# Mutations in an antibody Fv against bacterial ferredoxin

Target, bacterial ferredoxin (residues written without a prefix): MQEQLVKISEKMFECQRVCNECFDACLKEDNVQMMAECIRLDRECADICAFASTAITRESALSTDLISLCATICQACGKECEKHEHDHCQRCAKVCLECAELCRNYA

Starting Fv (heavy chain H: and light chain L:, each numbered sequentially): VH: QVQLVQSGAEVKKPGASVKVSCKAFGYTFEKHNIHWVRQAPGQGLEWVGWISGLRGGANYAQKFQGRVTMTRDTSISTAYMELSRLRSDDTAVYYCARAYIDSSLKRFLDYWGQGTMVTVSS VL: DIQMTQSPSSVSASVGDRVTIACRASQSISSHLNWYQQRPGKAPQLLIYAASKLQSGVPSRFSGSGSGTDFTLTINSLQPEDFATYYCQQSYDPALTFGGGTKLEIK

Backbone model:
Amino acid sequence: MQEQLVKISEKMFECQRVCNECFDACLKEDNVQMMAECIRLDRECADICAFASTAITRESALSTDLISLCATICQACGKECEKHEHDHCQRCAKVCLECAELCRNYA
Amino acid sequence: QVQLVQSGAEVKKPGASVKVSCKAFGYTFEKHNIHWVRQAPGQGLEWVGWISGLRGGANYAQKFQGRVTMTRDTSISTAYMELSRLRSDDTAVYYCARAYIDSSLKRFLDYWGQGTMVTVSS
Amino acid sequence: DIQMTQSPSSVSASVGDRVTIACRASQSISSHLNWYQQRPGKAPQLLIYAASKLQSGVPSRFSGSGSGTDFTLTINSLQPEDFATYYCQQSYDPALTFGGGTKLEIK
């Protein structure tokens, strides 16, 4: 598998991990209604990144389309999470925005 | 011992820009965000925005969108706030403050710089 | 934005008195409320966070209470160094807001 695709797939795996961690941590906050959009995007981003990571590893014919989709959702999730000072939100924002940048540079 | 040391007072004309620095001591700079809060003479406190120590991304109060830029340089543990197109009502003391988030996820500004007076006069 | 209303705007008191300062939020902020003291010519200093928790080094004569929309700072047995302006501040919303301040003056 191409070195660039290996890096992207590894970043997607990291991204699904931090998005799931952020999802869970946000649900434990007592200001959860302020976190609602962050929670929604975390779920969506985690699911898409997990699927895309495995599809790329299998060398799916859809890999380019999935990388483009991940760039979109990771950008949206990262921008929403960066609004919130909590450490889990800032970690998620960092990884998501890095993932979005890697995905954009591929396509 | 945590300390925030700000740059000295500035006198500016309307339309100019000002850049205030805030150097941090006594903690790992990247682990905490820096907030900026201003206080016009005889007035209360007004939040300007914050910058991530870790990522360098910034979030601004809507009133300042388009006129304020916050940056940081982790190699010298310093945060910056630049305010452009200055008006006379921007005359204020500008404070930087360190954000802390406790184990219950409560946020507060636990250490403040000494403040930087910015005077905008014609 | 969440509006914070302090009352009174000023209060005169003597050394040894008990003083109570009120802060009201325009919506519920749970316990995401902080109190700051600002002595004349000085930067603000944190007194109380999370509505009722004393910052390290703050004398026990300071106490905070409240949850939701109504909060109180109480100073028991005023000392000469307590004559200052006090600000409440909410951290429920990513956009922080402060109350208008309460100036505590010597009678």
């Amino acid at each position: 598998m191409q070195e660039q695709l290996v890096k992207i797939s590894e970043k997607m795996f990291e991204c699904q991990r931090v998005c799931n961690e952020c999802f869970d941590a946000c649900l434990k906050e007592d200001n959860v209604q302020m976190m609602a959009e962050c929670i929604r995007l975390d779920r969506e981003c985690a699911d898409i990144c997990a699927f895309a990571s495995t599809a790329i590893t299998r060398e799916s014919a859809l890999s380019t389309d999935l990388i483009s989709l991940c760039a979109t959702i990771c950008q949206a999730c990262g921008k929403e999470c960066e609004k919130h000072e909590h450490d889990h939100c800032q970690r998620c924002a960092k990884v998501c925005l890095e993932c979005a940048e890697l995905c954009r540079n591929y396509a | 011992q945590v300390q925030l040391v700000q740059s000295g007072a500035e006198v500016k004309k309307p339309g100019a820009s000002v850049k205030v620095s805030c150097k941090a001591f006594g903690y790992t700079f990247e682990k905490h965000n820096i907030h900026w809060v201003r206080q016009a003479p005889g007035q209360g406190l007004e939040w300007v925005g914050w910058i991530s120590g870790l990522r360098g991304g910034a979030n601004y109060a809507q009133k300042f969108q388009g006129r304020v830029t916050m940056t940081r340089d982790t190699s010298i543990s310093t945060a910056y706030m630049e305010l452009s197109r200055l008006r006379s009502d921007d005359t204020a003391v500008y404070y930087c403050a360190r954000a802390y988030i406790d184990s219950s996820l409560k946020r507060f500004l636990d250490y403040w710089g000494q403040g930087t007076m910015v005077t905008v006069s014609s | 934005d969440i509006q914070m209303t302090q009352s009174p705007s000023s209060v005169s008191a003597s050394v040894g008195d008990r003083v109570t300062i009120a802060c009201r939020a325009s919506q519920s902020i749970s316990s995401h409320l902080n109190w700051y003291q600002q002595r004349p010519g000085k930067a603000p200093q944190l007194l109380i966070y999370a509505a009722s928790k004393l910052q390290s080094g703050v004398p026990s004569r300071f106490s905070g209470s409240g949850s939701g929309t109504d909060f109180t700072l109480t100073i028991n047995s005023l000392q000469p160094e307590d004559f200052a302006t006090y600000y409440c501040q909410q951290s429920y919303d990513p956009a922080l807001t402060f109350g208008g301040g309460t100036k505590l003056e010597i009678k």

All structures and effects on binding described here were computed by a prediction model, and none was measured in the laboratory.

## Design 1: L:P94H

L:P94H was predicted to strengthen binding and became the baseline. The proline in CDR-L3 had only grazed M34, K83 and H84, and the histidine remained at the fringe of M34 and K83. L:Y92 gained contact with D30, but it and L:D93 left M34, and H:R55 lost its hydrogen bond to Q90. These contacts did not explain the gain.

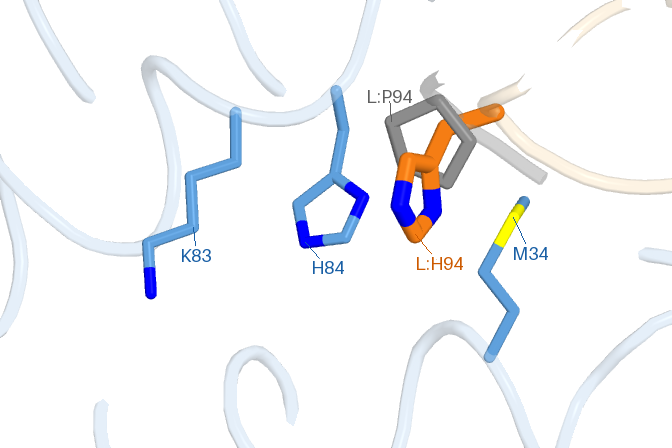
L:P94H, with the old side chain in gray, the new one in orange and target residues M34, K83 and H84 in blue. These views use one predicted model apiece and draw its polar contacts as dashes; some don't hold up in repeat predictions, and the text doesn't count them.

## Design 2: H:R55T

H:R55T came out ahead in the prediction and was carried forward. The CDR-H2 arginine had formed a salt bridge with E82 and rested against K94. Threonine touched both and hydrogen-bonded to E82 and Q90. A compact side chain apparently fitted this helical surface well enough to outweigh the lost charge pair.

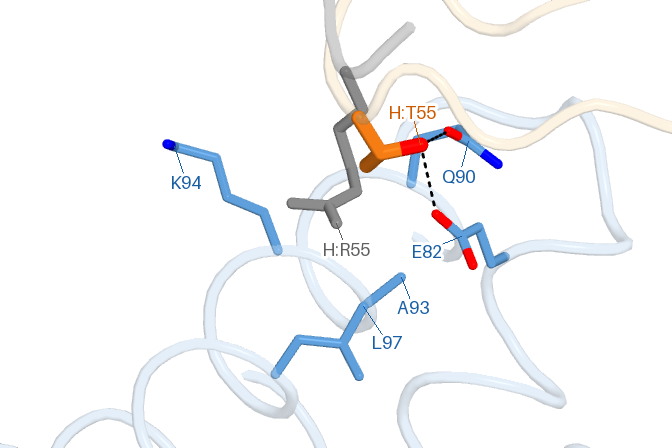
H:R55T beside target residues E82, Q90, A93 and K94.

## Design 3: H:T55N/L:Y92N

With H:T55N/L:Y92N, computed binding went down sharply, and the pair was dropped. H:N55 still bonded to Q90 but lost threonine's contacts with E82. In CDR-L3, L:Y92 had lain against D30 and N31 and bonded to the D30 backbone, whereas asparagine kept only the bond from its own backbone to N31. Either loss could have contributed.

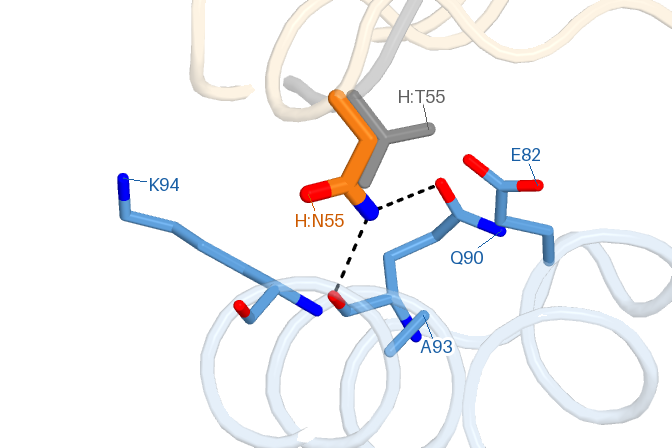
H:T55N with target residues E82, Q90, A93 and K94.

## Design 4: H:N33R

H:N33R was expected to reduce affinity and was not kept. The CDR-H1 asparagine had hydrogen-bonded to both the backbone and side chain of E85. Arginine retained the backbone bond and reached Q90 and D87, forming a salt bridge with the latter. However, H:W50 lost contact with Q90, and the H:L105 backbone lost its bond to H86. The longer side chain probably cost more by disturbing its neighbors than its charge repaid.

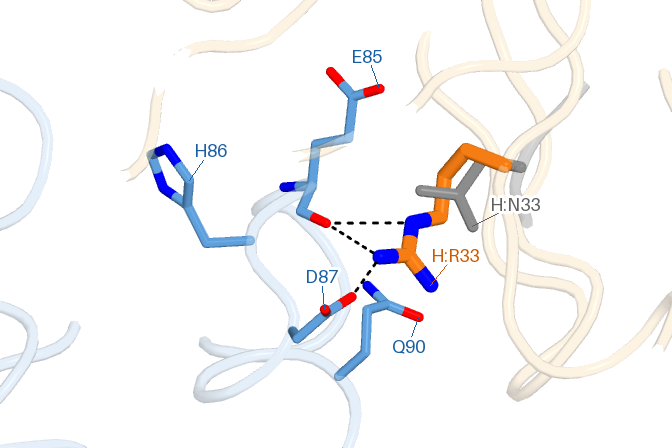
H:N33R among target residues E85, H86, D87 and Q90.

## Design 5: L:Y92F

L:Y92F left computed binding about the same, so the baseline kept tyrosine. Phenylalanine gave up the hydrogen bond to the D30 backbone but preserved the packing on D30 and N31 and the main-chain bond to N31. The hydroxyl therefore seemed dispensable.

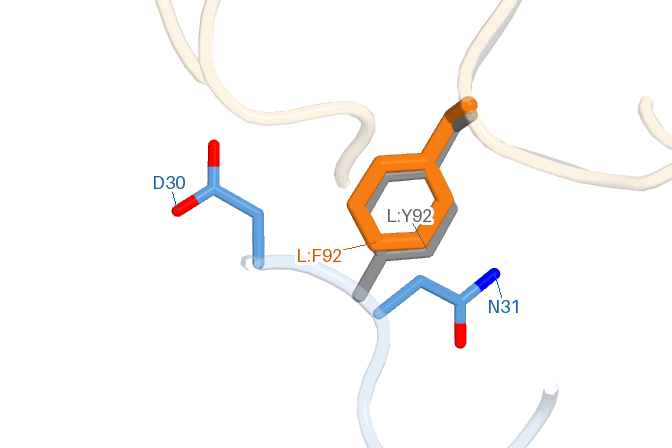
L:Y92F next to target residues D30 and N31.

## Design 6: L:Y92V

L:Y92V was predicted to weaken binding and was set aside. Valine only brushed N31 and M34, losing tyrosine's packing and hydrogen bonds. Together with the phenylalanine result, this suggested that the target loop at D30 and N31 favored a broad ring over a short, branched side chain.

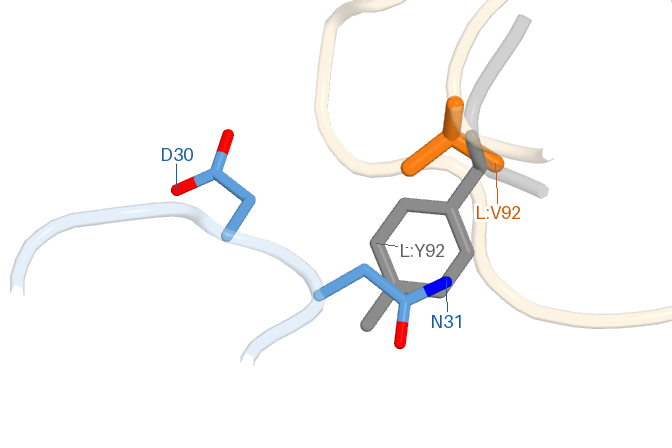
L:Y92V with target residues D30 and N31.

## Design 7: H:R107E/L:H94F

H:R107E/L:H94F came out far behind in the prediction and was discarded. In the baseline, H:R107 of CDR-H3 lay against E85 and H86 and formed a salt bridge with E85, while L:H94 now touched M34 and H84 and hydrogen-bonded to H84. The mutant could not be placed reliably on the target, so its contacts were unknown. Repulsion between the new glutamate and E85 was a plausible cause, though it could not be separated from the loss of the polar histidine.

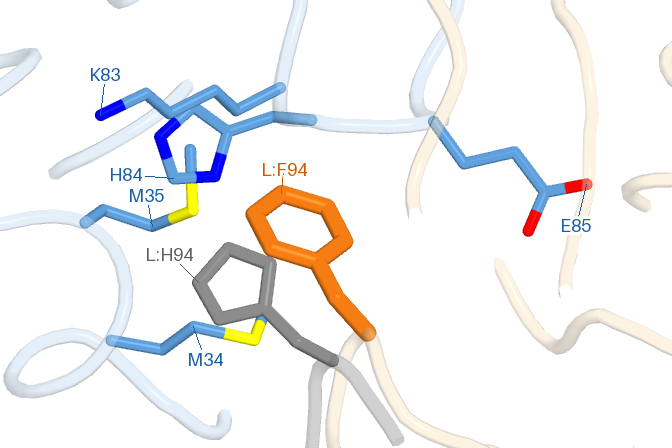
L:H94F laid onto the earlier design's pose, near target residues M34, M35, K83, H84 and E85.

## Design 8: H:L54Y/H:T55N

H:L54Y/H:T55N was expected to hurt binding, and neither CDR-H2 mutation was retained. Tyrosine added R91 to leucine's contacts with Q90 and K94, while H:N55 again let go of E82. Hydrogen bonds from H:L105 to H86 and from L:S30 to D30 also disappeared. Both designs containing H:T55N fell behind, but neither tested it alone.

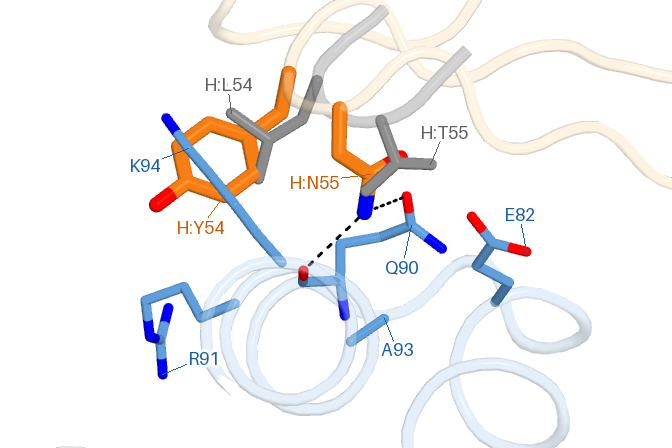
H:L54Y/H:T55N facing target residues E82, Q90, R91 and K94.

## Design 9: H:T55L/L:S30Y

H:T55L/L:S30Y made no appreciable difference to predicted affinity, and the baseline stood. Leucine lay against Q90, A93 and K94 without threonine's hydrogen bonds. In CDR-L1, tyrosine replaced serine's bond to D30 with packing, and elsewhere L:H94 lost its bond to H84. Packing may have substituted for polar contacts, or the mutations may have offset each other.

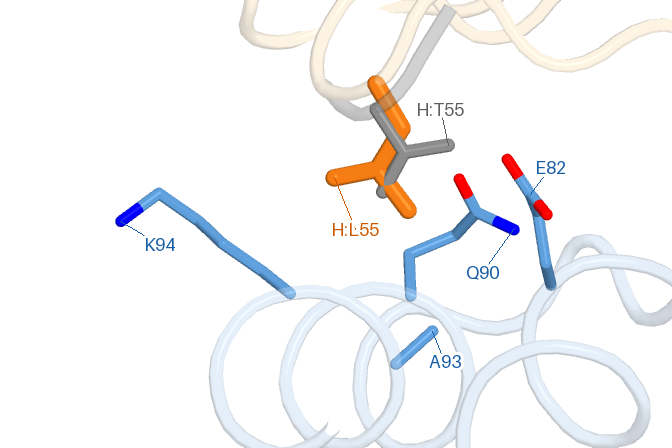
H:T55L alongside target residues E82, Q90, A93 and K94.

## Design 10: H:N33W

H:N33W was predicted to weaken binding greatly and was rejected. Tryptophan spread across E85, H86, D87 and Q90 but made neither of asparagine's hydrogen bonds to E85. As with arginine, H:W50 came away from Q90 and H:L105 lost its bond to H86. The position appeared to have little room for bulk.

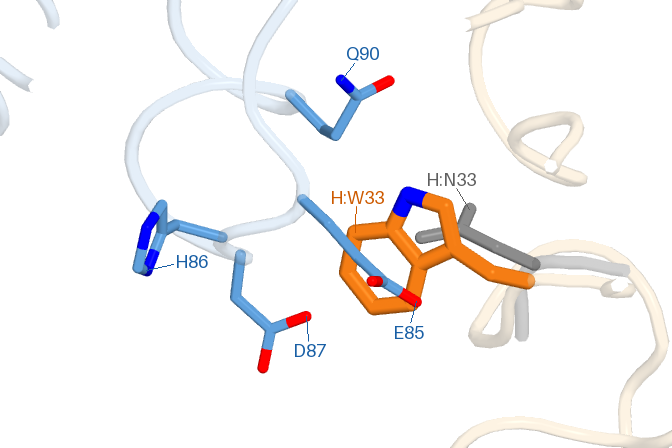
H:N33W and target residues E85, H86, D87 and Q90.

## Design 11: H:N33H/L:D93E

Computed binding went down with H:N33H/L:D93E, leaving the baseline unchanged. Histidine bonded to the backbone of E85 but not its side chain, and touched Q90 as H:W50 lost that contact. In CDR-L3, L:E93 stayed as peripheral to N31 and M34 as the aspartate had been, while L:H94 gained a bond to the K83 backbone. The resemblance to the other H:N33 mutations pointed toward the histidine without isolating it.

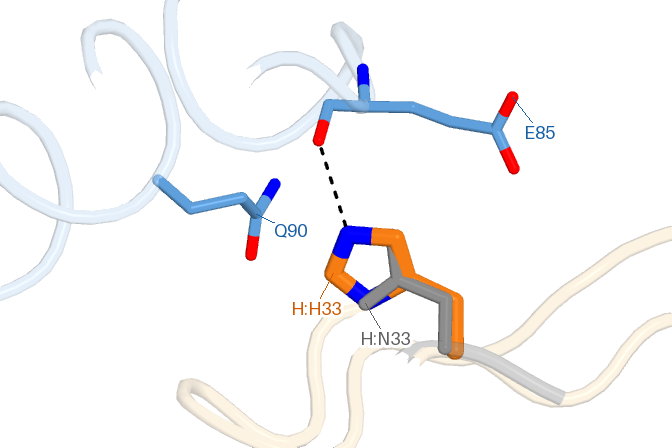
H:N33H near target residues E85 and Q90.

## Design 12: H:S52L/H:G57E

H:S52L/H:G57E was expected to reduce affinity substantially and was dropped. In CDR-H2, leucine traded serine's hydrogen bond to Q90 for packing against E82, E85 and Q90. Glycine had scarcely reached E82, whereas glutamate pressed a like charge against it. H:N33 gained a bond to Q90, but H:T55 lost its own, H:W50 left Q90 and H:N59 left K83. Crowding and repulsion were both credible causes.

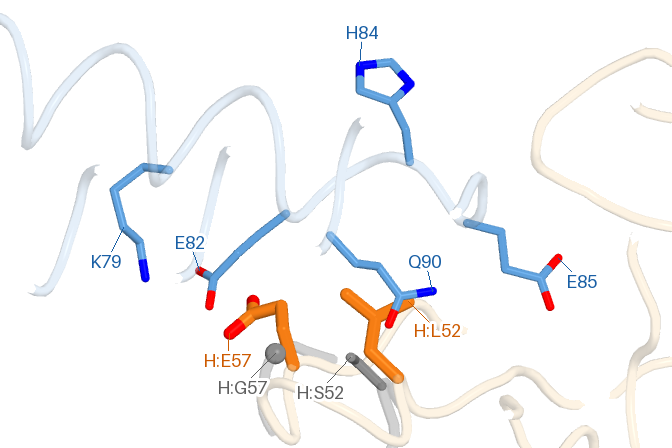
H:S52L/H:G57E with target residues K79, E82, H84, E85 and Q90.

## Design 13: H:S52R/H:R107T

H:S52R/H:R107T finished far behind in the prediction and was not adopted. H:R52 formed a salt bridge with D87 but touched Q90 without serine's hydrogen bond. H:T107 hardly reached E85 and H86, and the salt bridge to E85 was gone. H:W50, H:N59 and H:L105 also lost packing. Once more, a new charge pair with D87 did not appear to compensate for losses around E85 and Q90.

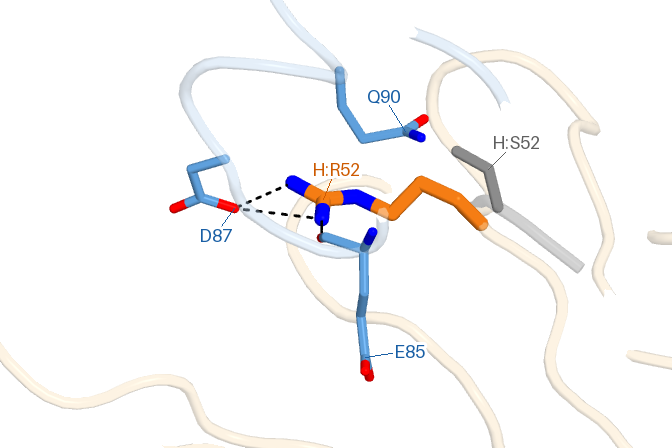
H:S52R beside target residues E85, D87 and Q90.

## Design 14: L:Y92M/L:H94I

L:Y92M/L:H94I was expected to hurt binding and was left out. Methionine still covered D30 and N31, and isoleucine still met M34 and H84, but the hydrogen bonds at both positions vanished. H:N59 gained one to the K83 backbone. Nonpolar contact alone seemed a poor replacement for the two rings, although each mutation's share was unresolved.

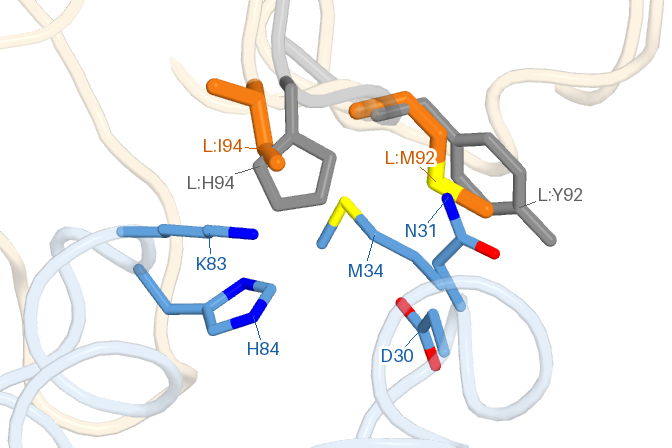
L:Y92M/L:H94I among target residues D30, N31, M34, K83 and H84.

## Design 15: H:W50L/L:S30N

H:W50L/L:S30N lowered computed binding, so the baseline held. The CDR-H2 tryptophan had spanned H84, E85 and Q90, whereas leucine reached only E85. L:N30 touched D30 without serine's hydrogen bond, and H:L105 lost its bond to H86. Losing the broad indole surface was a plausible explanation, but that mutation was not tested alone.

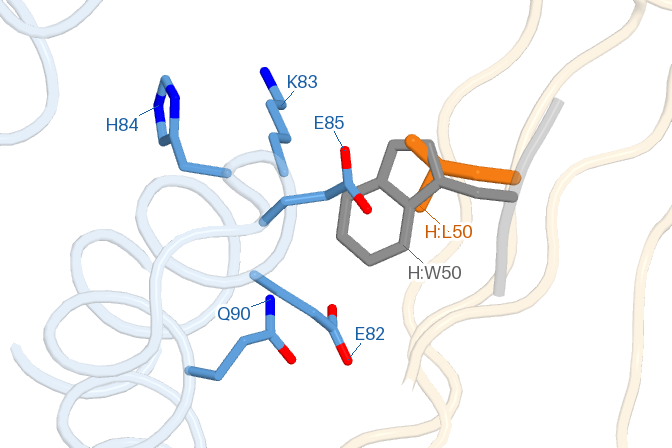
H:W50L with target residues E82, K83, H84, E85 and Q90.

## Design 16: H:H35N

H:H35N came out behind in the prediction and was not kept. Asparagine preserved the CDR-H1 histidine's hydrogen bond to E85 but not its packing there, while H:N59 switched from resting on K83 to bonding with its backbone. Histidine's greater reach may have given a better fit to the glutamate.

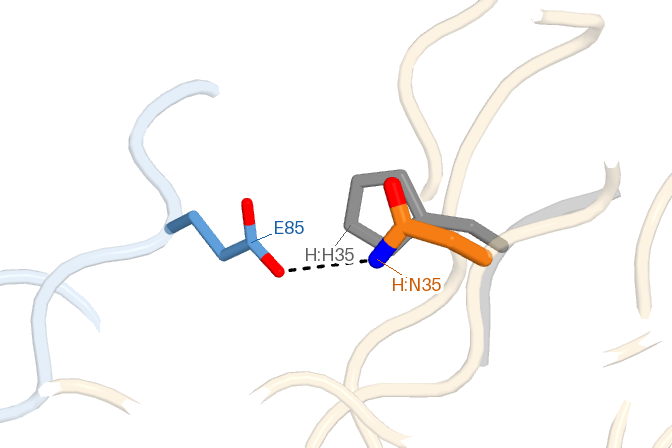
H:H35N next to target residue E85.

## Design 17: L:S30I/L:L96Y

L:S30I/L:L96Y was expected to enhance affinity, and both mutations joined the baseline. Isoleucine exchanged serine's hydrogen bond to D30 for packing. In CDR-L3, L:L96 had made no consistent target contact, whereas tyrosine touched E85 and hydrogen-bonded to it. H:H35 lost its packing on E85 but kept its bond. An extra donor for that glutamate could explain the gain, although neither mutation was isolated.

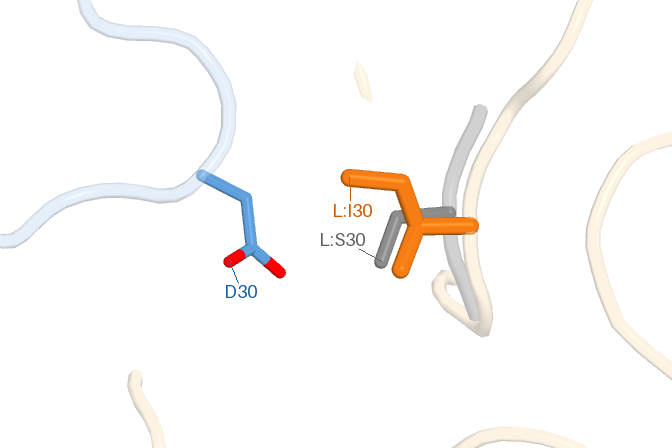
L:S30I beside target residue D30.

## Combined mutations: H:R55T/L:S30I/L:P94H/L:L96Y

Design 17 was the best overall. It came out far ahead of the starting Fv in the prediction, with a confidently modelled interface.

Final sequence: VH: QVQLVQSGAEVKKPGASVKVSCKAFGYTFEKHNIHWVRQAPGQGLEWVGWISGLTGGANYAQKFQGRVTMTRDTSISTAYMELSRLRSDDTAVYYCARAYIDSSLKRFLDYWGQGTMVTVSS VL: DIQMTQSPSSVSASVGDRVTIACRASQSIISHLNWYQQRPGKAPQLLIYAASKLQSGVPSRFSGSGSGTDFTLTINSLQPEDFATYYCQQSYDHAYTFGGGTKLEIK

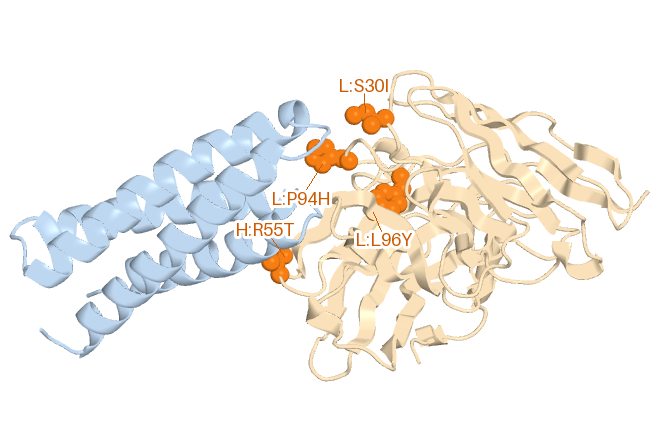
The whole final complex, with the target in pale blue, the binder in pale orange and side chains that differ from the start as orange spheres.

The predictions favored a binder that surrounded E85 with complementary groups: a positive charge at H:R107, hydrogen bonds from H:H35 and L:Y96, and a small polar H:N33 at its backbone. Around these, the aromatic H:W50 covered K83, H84, E85 and Q90, while the nonpolar H:I101 and H:L105 lay against H86.

Along the helical surface at E82, Q90 and K94, the favored arrangement combined small hydroxyl side chains at H:S52 and H:T55 with packing from H:L54. At the D30 and N31 loop, it included an aromatic ring at L:92, a salt bridge from H:K106 and a hydrogen bond from L:H32, though the last two were never varied. Histidine was preferred to proline at L:94, despite having no firm contact in the final model.

The predictions argued against enlarging H:N33, shortening H:H35 or replacing the L:92 ring with valine. On the weaker evidence of paired mutations, they also discouraged removing H:R107 or H:W50, adding bulk at H:52, using asparagine at H:55 and placing an acid beside E82. Reaching D87 never improved computed binding when contacts with E85 and Q90 were lost along the way.